# Redesigning a nanobody against a helix-turn-helix protein

The target is a helix-turn-helix protein from Sphingobacteriaceae: MTNATGLKIKAIAANIRNKREKKNYTQEYLAYKLSISQNAYSKIELGYTKITLERLFQIAEILEVDAVSLINSD

The starting nanobody, numbered sequentially along its chain: QVQLQESGGGLVQAGGSLRLSCAASGRTFSIYDMGWFRQAPGTEREFVAAIIVIDGKRYYADSVKGRFTISIDKAKNTVYLQMNSLKPEDTAVYYCAADRGKSPANGLNYWGQGTQVTVSS

Structure prediction before any mutation:
Amino acid sequence: MTNATGLKIKAIAANIRNKREKKNYTQEYLAYKLSISQNAYSKIELGYTKITLERLFQIAEILEVDAVSLINSD
Amino acid sequence: QVQLQESGGGLVQAGGSLRLSCAASGRTFSIYDMGWFRQAPGTEREFVAAIIVIDGKRYYADSVKGRFTISIDKAKNTVYLQMNSLKPEDTAVYYCAADRGKSPANGLNYWGQGTQVTVSS
């Protein structure tokens, strides 16, 4: 059973994955740009790892999207 | 601070090959990676390939693996994209990009003007 905050975190992780795939980036390349391992990056997209606001903005900058679009879970 | 000039685009039949070039000038000593992106009309710009300057590690979008090869000539500050087995789906404006910082928060992205690649059936 996941509370409302946990559901939002999983939705943000899914939004990140969807935008990366739409723009044809690999997880490997995004991990390189973020200076983390591919395994660590994969955990972000699976919602296994809490991410900081700083990390969220870095991901948005790489993906060339507004960070609000990653947060919005319609 | 860094200027990128692309060349080598054009019209080619499906199954054909093209080689794109991107010459970097200016403060090139600070470039960490270089890459190629593409944009077809009505779509978002998408990643194609990248190469890390210091160690030559290459990254490819899954859609081009096995068909496209990125390489670099450090003496000329030039990155290349060899495109083989071209398909109509590869039709796009191809952009060269360079990134001075490894972290997006610290780096500036530089982009070329784009070169049109058209693959006819």
């Amino acid at each position: 059973m996941t509370n409302a905050t946990g559901l939002k975190i999983k939705a943000i992780a899914a939004n990140i994955r969807n935008k990366r795939e739409k723009k044809n980036y690999t997880q490997e390349y995004l991990a390189y740009k973020l200076s983390i391992s591919q395994n660590a990056y994969s955990k972000i997209e699976l919602g296994y790892t809490k991410i900081t606001l700083e990390r969220l903005f870095q991901i948005a900058e790489i993906l060339e999207v507004d960070a609000v679009s990653l947060i919005n879970s319609d | 601070q860094v200027q990128l000039q692309e060349s080598g685009g054009g019209l080619v039949q499906a199954g054909g090959s093209l080689r794109l070039s991107c010459a970097a000038s200016g403060r090139t000593f600070s470039i960490y990676d270089m890459g190629w992106f593409r944009q077809a009309p009505g779509t978002e710009r998408e990643f194609v390939a990248a190469i890390i300057v210091i160690d030559g590690k290459r990254y490819y979008a899954d859609s081009v693996k096995g068909r496209f090869t990125i390489s670099i000539d450090k003496a000329k500050n030039t990155v290349y994209l060899q495109m083989n087995s071209l398909k109509p789906e590869d039709t796009a404006v191809y952009y060269c990009a360079a990134d001075r910082g490894k972290s997006p928060a610290n780096g500036l992205n530089y982009w070329g003007q784009g070169t049109q690649v058209t693959v006819s059936s």

All structures and binding effects here are model predictions, and experiments might show something different.

## Mutant 1: Y32→R + Y59→E

The Y32→R + Y59→E variant is predicted to bind far less tightly than the starting nanobody, which remains the working design. The model cannot place the mutant with confidence. The binder's Y32, in CDR1, only grazes the target's own Y32, but Y59, in CDR2, lies against E28, Y29 and Y32 on a target helix. Glutamate removes that ring and would put negative charge near target E28, a plausible cause, though the two changes are not separated.

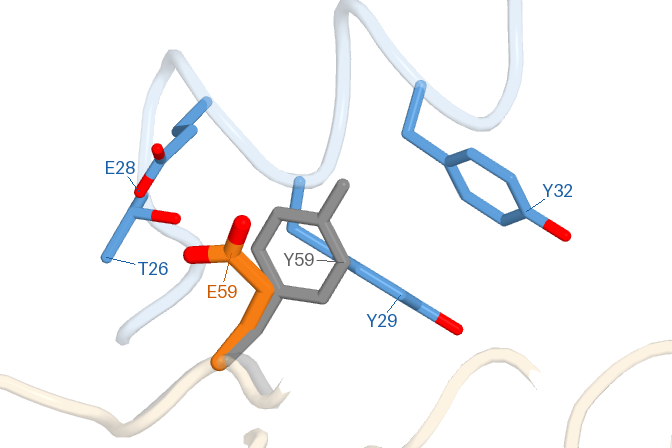
Y59→E laid onto the earlier pose near target T26, E28, Y29 and Y32, with the old side chain gray, the new one orange and target residues blue. Here and below, any dashes link polar atoms that lie close in one sampled model; the discussion ignores those that don't recur across predictions.

## Mutant 2: I52→S + G101→W

For I52→S + G101→W, predicted affinity improves, and this becomes the working design. In CDR2, the smaller serine rests against target Y32 just as isoleucine did. In CDR3, G101 brushed target K33, while the tryptophan finds no lasting partner. Nearby, binder A105 gains contact with target Q58, so the loop may sit more favorably, but neither change can be credited alone.

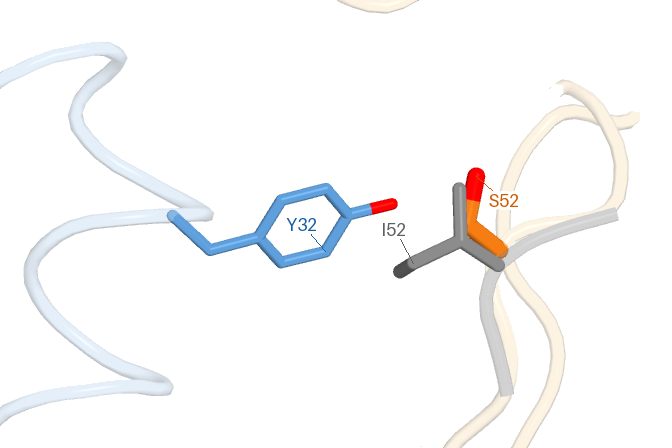
I52→S beside target Y32.

## Mutant 3: A105→I

The computed effect of A105→I on binding is essentially nil, so alanine stays. This CDR3 position gives up its packing against target Q58 and only skims target E61. Extra hydrophobic bulk seems to have little to offer these polar neighbors.

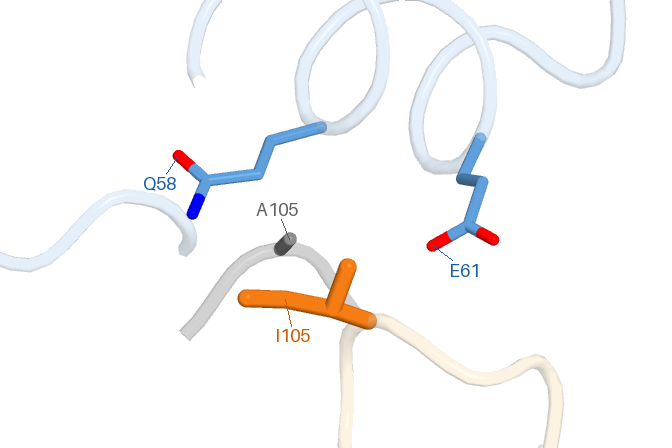
A105→I with target Q58 and E61.

## Mutant 4: I54→S + L108→R

Per the model, binding moves upward after I54→S + L108→R, and both changes are kept. Position 54 in CDR2 has no steady contact before or after, and in CDR3 the arginine loses leucine's faint touch on target Y29 and K33.

Elsewhere, binder K102 now packs against target Y32 and binder P104 against target Q58. Binder A105 leaves that glutamine, and binder E46 loses a hydrogen bond to target N24. These trades do not clearly explain the gain.

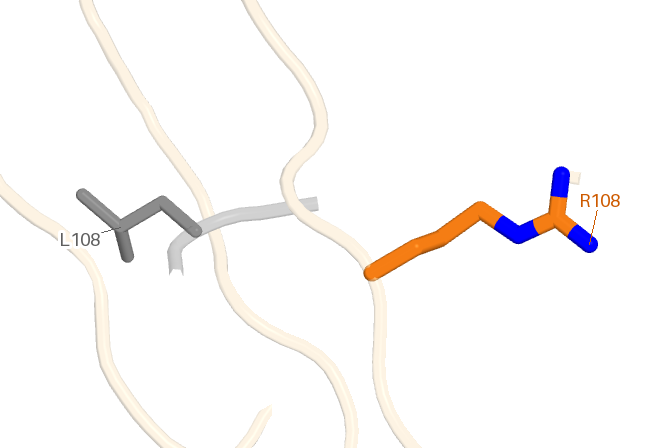
L108→R, with the old binder laid onto the new pose and no target residue close enough to draw.

## Mutant 5: Y59→L

The Y59→L variant is expected to bind much less tightly than the working design, and is dropped. No reliable pose emerges. This time the loss belongs to position 59 alone. Leucine is hydrophobic, but it lacks tyrosine's flat ring and hydroxyl, and probably cannot cover target E28, Y29 and Y32 in the same way.

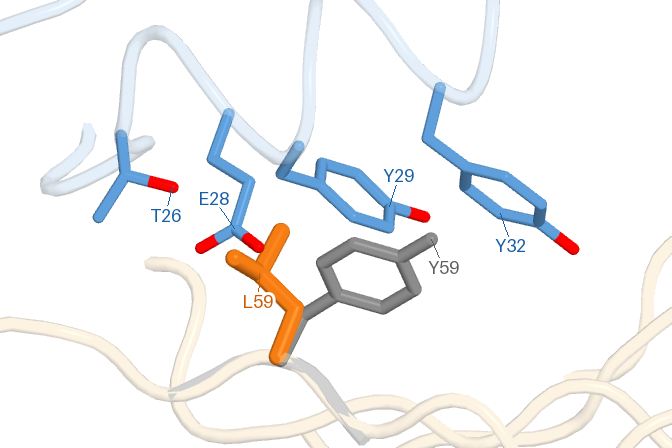
Y59→L laid onto the earlier pose, with target T26, E28, Y29 and Y32.

## Mutant 6: Y32→F

For the binder's Y32→F, modelled affinity holds steady, and the tyrosine is retained. Phenylalanine turns a glancing contact with target Y32 into real packing, to no clear benefit. The hydroxyl at this CDR1 position appears dispensable.

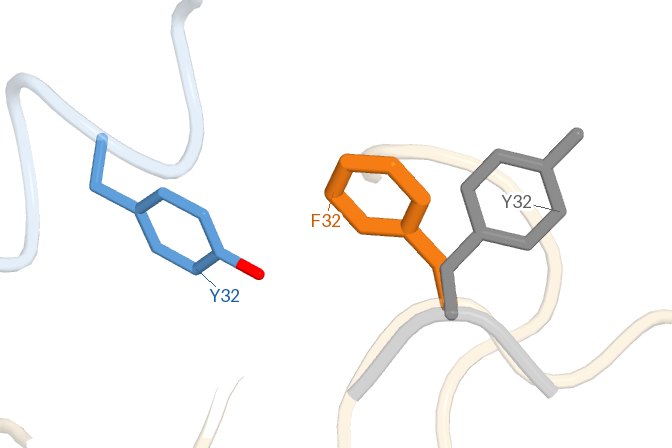
Binder Y32→F next to target Y32.

## Mutant 7: D33→S + D99→E + N109→R

The predicted result of D33→S + D99→E + N109→R is a decrease in binding, so the set is discarded. Binder D33, in CDR1, packs against and hydrogen-bonds to target Y32 while forming a salt bridge with target K33. Serine merely brushes target Y29 and Y32.

In CDR3, E99 preserves aspartate's salt bridge to target K33. N109 hardly reached target E64, whereas arginine pairs with it and hydrogen-bonds to target Y25, though it also nears the positive target K33. Binder Y32 gains a hydrogen bond to that lysine. Losing D33 may outweigh these additions.

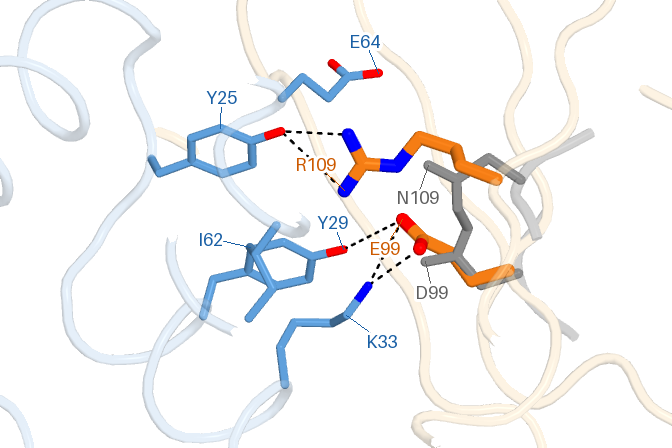
N109→R and D99→E among target Y25, Y29, K33, I62 and E64.

## Mutant 8: D33→G + K102→H

In the model, binding falls sharply after D33→G + K102→H, and neither change is kept. Glycine gives up the salt bridge and hydrogen bond of D33. In CDR3, K102 lay against target Y32 and S35, while histidine instead packs on target K33 and bonds to its backbone. The pose shifts, and binder contacts from S63 to target N24 and from P104 to target Q58 disappear. New contacts around the lysine apparently do not compensate.

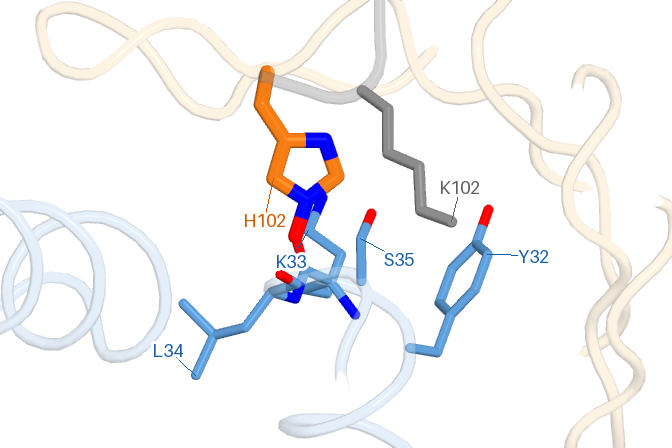
K102→H with target Y32, K33, L34 and S35.

## Mutant 9: D33→L + S52→Y + Y59→W

The D33→L + S52→Y + Y59→W variant is predicted to bind far more weakly than the working design, has no dependable pose, and is set aside. All three original residues touch target Y32. Enlarging them together could crowd that ring, and leucine cannot pair with target K33, but individual effects are unknown.

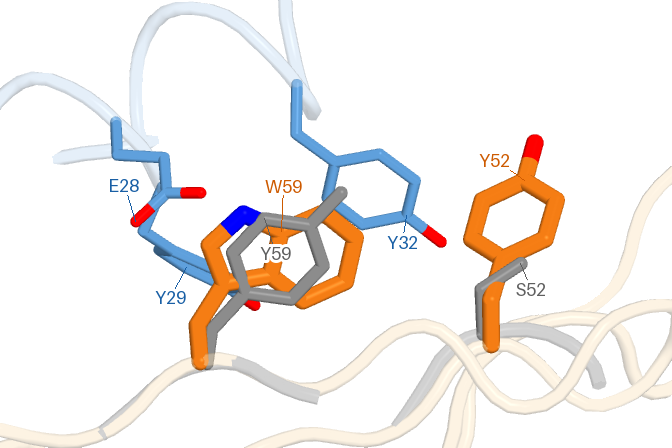
Y59→W and S52→Y laid onto the earlier pose, near target E28, Y29 and Y32.

## Mutant 10: D33→G

For D33→G alone, computed affinity declines, so aspartate stays. Glycine scarcely touches target Y32 and has no charge to offer target K33. Binder Y32 and D99 pick up hydrogen bonds to the target tyrosine, while binder K102 loses its packing there. The neighbors thus seem unable to replace D33. The drop is smaller than in mutant 8, suggesting that K102→H added to the damage in that setting.

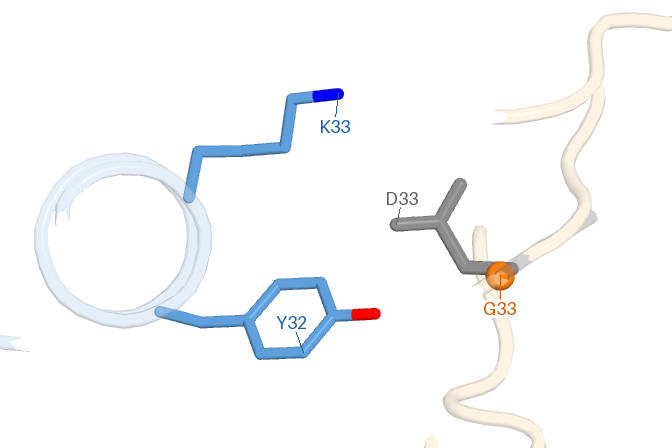
D33→G with target Y32 and K33.

## Mutant 11: Y59→F + K102→D

The modelled effect of Y59→F + K102→D is a large decrease in binding, with no trustworthy pose, and the working design stands. Phenylalanine keeps the ring that lay against target E28, Y29 and Y32 but lacks the hydroxyl. Aspartate shortens the side chain that touched target Y32 and S35 and reverses its charge. Either could be responsible, so this does not prove that the hydroxyl is essential.

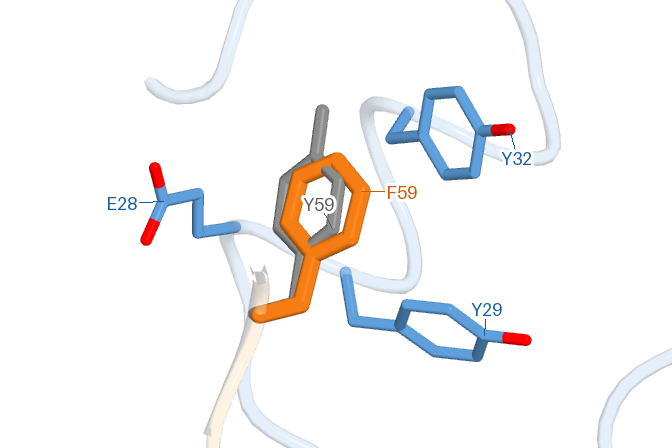
Y59→F laid onto the earlier pose, beside target E28, Y29 and Y32.

## Mutant 12: P104→A

Per the model, binding after P104→A moves neither up nor down, and proline is left in place. It packs against target Q58 and I62 from CDR3, whereas alanine makes no persistent contact. That packing probably contributes little.

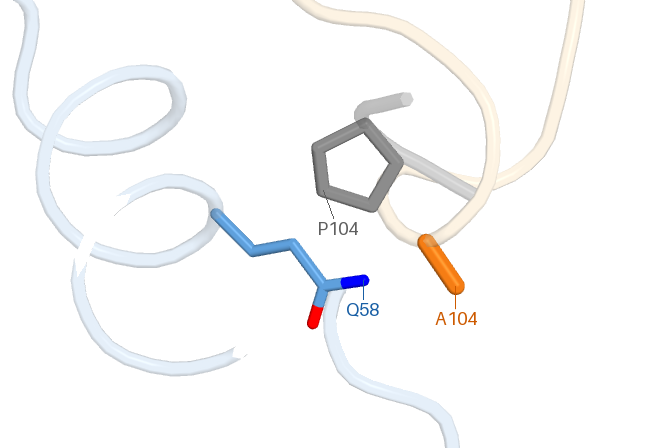
P104→A near target Q58, with the old binder laid onto the new pose.

## Mutant 13: N109→R

The N109→R variant is predicted to bind more tightly than the working design, and takes its place. Where asparagine barely reached E64, in a target loop, the longer, positive arginine forms a salt bridge and also hydrogen-bonds to target Y29. These gains seem to outweigh the like charge of target K33 nearby. The same change was part of mutant 7, whose decline now points toward D33→S, D99→E or the combination.

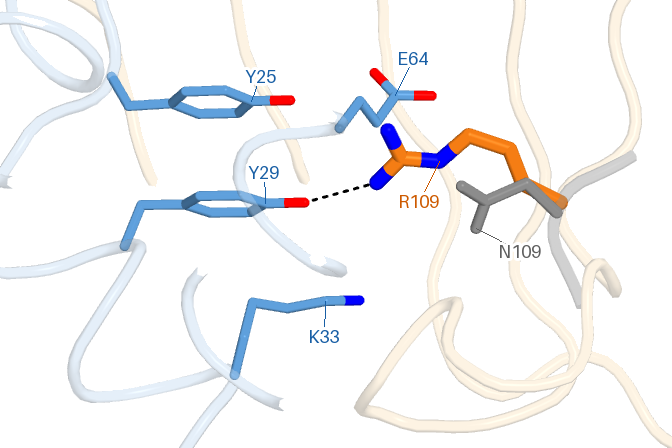
N109→R with target Y25, Y29, K33 and E64.

## Mutant 14: A105→V

For A105→V, expected affinity stays about level, and the change is not adopted. Alanine by now rests on target E61, which valine only grazes. As with isoleucine, a branched hydrophobic side chain appears to find nothing useful here.

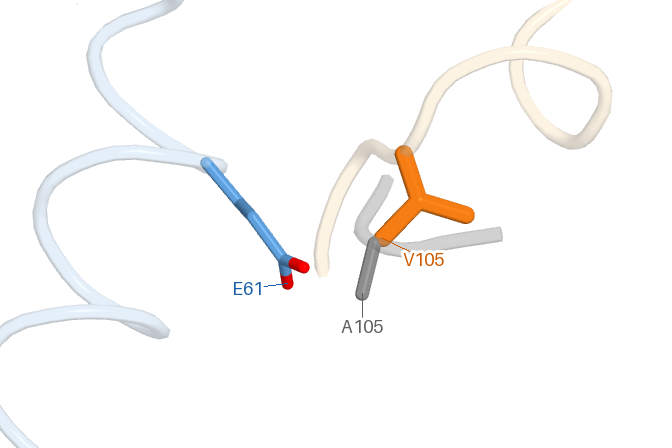
A105→V beside target E61.

## Mutant 15: D33→N

The computed outcome of D33→N is a steep decrease in binding, with no convincing pose, so D33 remains. Asparagine is about the same size and can still form hydrogen bonds, but it cannot make the salt bridge to target K33. That suggests the charge matters, although it does not explain why asparagine fares worse than glycine did.

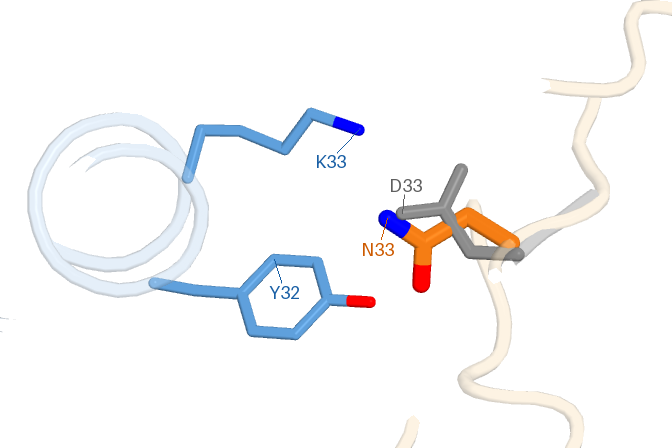
D33→N laid onto the earlier pose, with target Y32 and K33.

## Mutant 16: S52→R + K102→R

According to the model, binding drops a long way after S52→R + K102→R, and both are discarded. R52 still packs against target Y32. K102 had packed there too, hydrogen-bonding to target K33 and S35, but R102 only brushes S35. Binder R109 also loses its bond to target Y29. Two bulky positive groups may fit poorly around the target's tyrosine and lysine, though the blame cannot be divided.

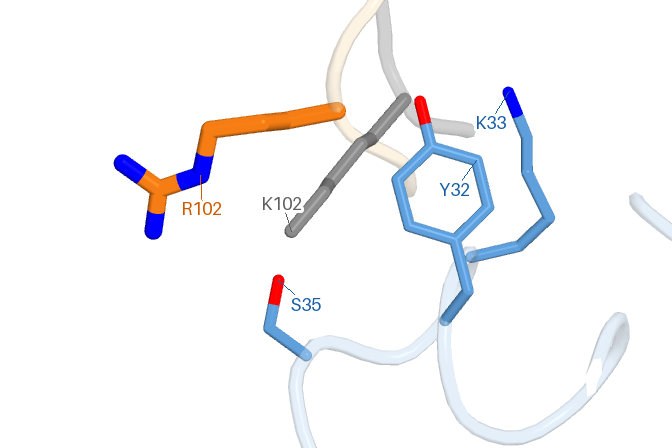
K102→R with target Y32, K33 and S35.

## Mutant 17: I31→T + K102→E + G107→L

The I31→T + K102→E + G107→L variant is predicted to bind more tightly and becomes the working design. Position 31 in CDR1 makes no steady contact either way, and E102 gives up all the lysine's contacts. In CDR3, where G107 had no regular partner, leucine packs against E61 and I62 on a target helix and makes a backbone hydrogen bond with E61.

Binder W101 now engages too, packing on target Q58 and bonding to the backbone of target K33. Binder P104 leaves target I62, and hydrogen bonds to target N24 are reshuffled. The new packing of L107 and W101 is a likely source of the gain, but no change is tested alone.

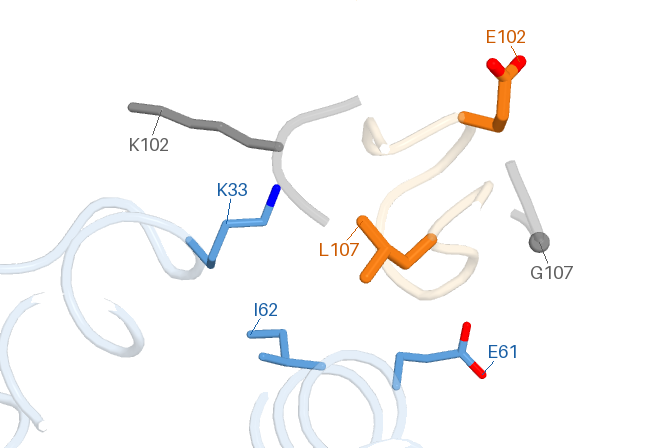
G107→L and K102→E near target K33, E61 and I62, with the old binder laid onto the new pose.

## Mutant 18: S52→W + L107→I

For S52→W + L107→I, predicted affinity declines steeply, leaving no credible pose, and the working design is unchanged. Tryptophan may be too large for serine's place against target Y32. Isoleucine branches closer to the backbone than leucine and could disturb the fit on target E61 and I62. Either would account for the result.

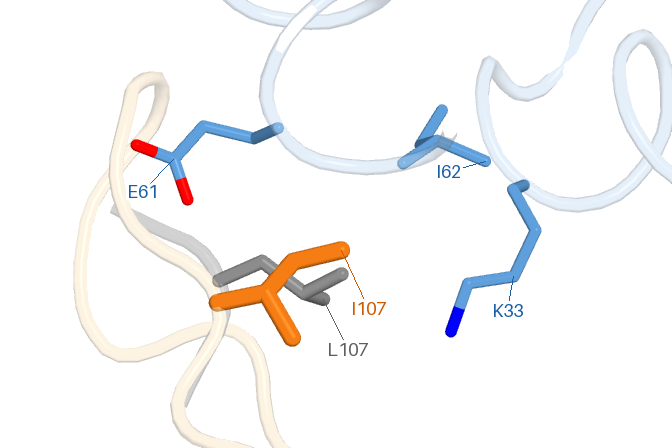
L107→I with target K33, E61 and I62.

## Mutant 19: D33→E + K57→R

The modelled effect of D33→E + K57→R is a large decrease in binding, and neither is kept. Both changes preserve charge, yet the pose shifts. E33 leaves target Y32 and K33 for target K10 and Y48. In CDR2, position 57 trades its salt bridge with target E28 for a hydrogen bond to target S42. Side-chain length and shape may matter as well as charge, at one or both positions.

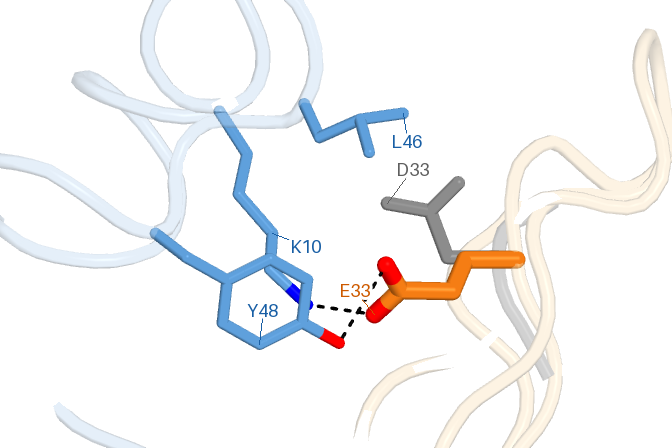
D33→E near target K10, L46 and Y48, with the old binder laid onto the new pose.

## What this target wants from a binder

The best design is mutant 17, which carries I31→T, I52→S, I54→S, G101→W, K102→E, G107→L, L108→R and N109→R. It has a confidently modelled interface and is predicted to bind far better than the start.

Its sequence is: QVQLQESGGGLVQAGGSLRLSCAASGRTFSTYDMGWFRQAPGTEREFVAAISVSDGKRYYADSVKGRFTISIDKAKNTVYLQMNSLKPEDTAVYYCAADRWESPANLRRYWGQGTQVTVSS

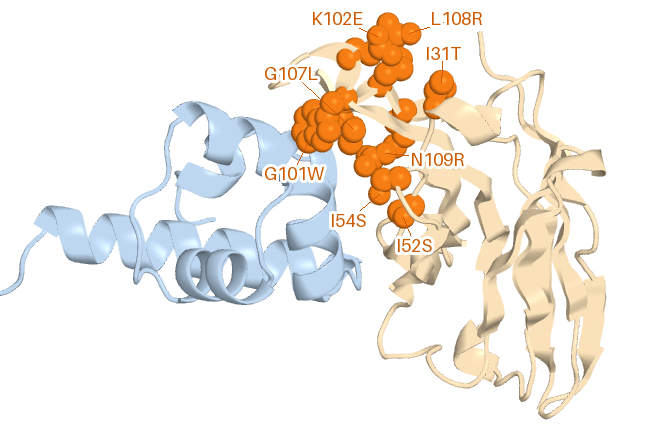
The final complex, with the target pale blue, the binder pale orange and side chains that differ from the start as orange spheres.

The predictions favor keeping binder Y59 against target E28, Y29 and Y32, and binder D33 at target Y32 and K33. Every mutant that replaces either loses ground, and single changes support both. Serine suits binder position 52, where large residues appear only in poorer combinations.

In CDR3, the model favors arginine at 109, reaching target E64. W101 and L107 together cover target Q58, E61 and I62, though each arrived alongside other changes. Binder K102 is replaceable in at least one setting, and trimming position 104 or enlarging 105 brings no gain.

The final model also pairs binder D99 with target K33 and binder K57 with target E28. The framework takes part, though it was never varied: binder E44 pairs with target K19, K22 and K23, binder R45 pairs with target E64, and binder F37, E46 and F47 cover the target around N24 and Y25.

Overall, the predictions favor preserving these aromatic contacts and charge pairs, avoiding extra bulk around target Y32, and seeking new contacts from CDR3 toward target Q58 through E64.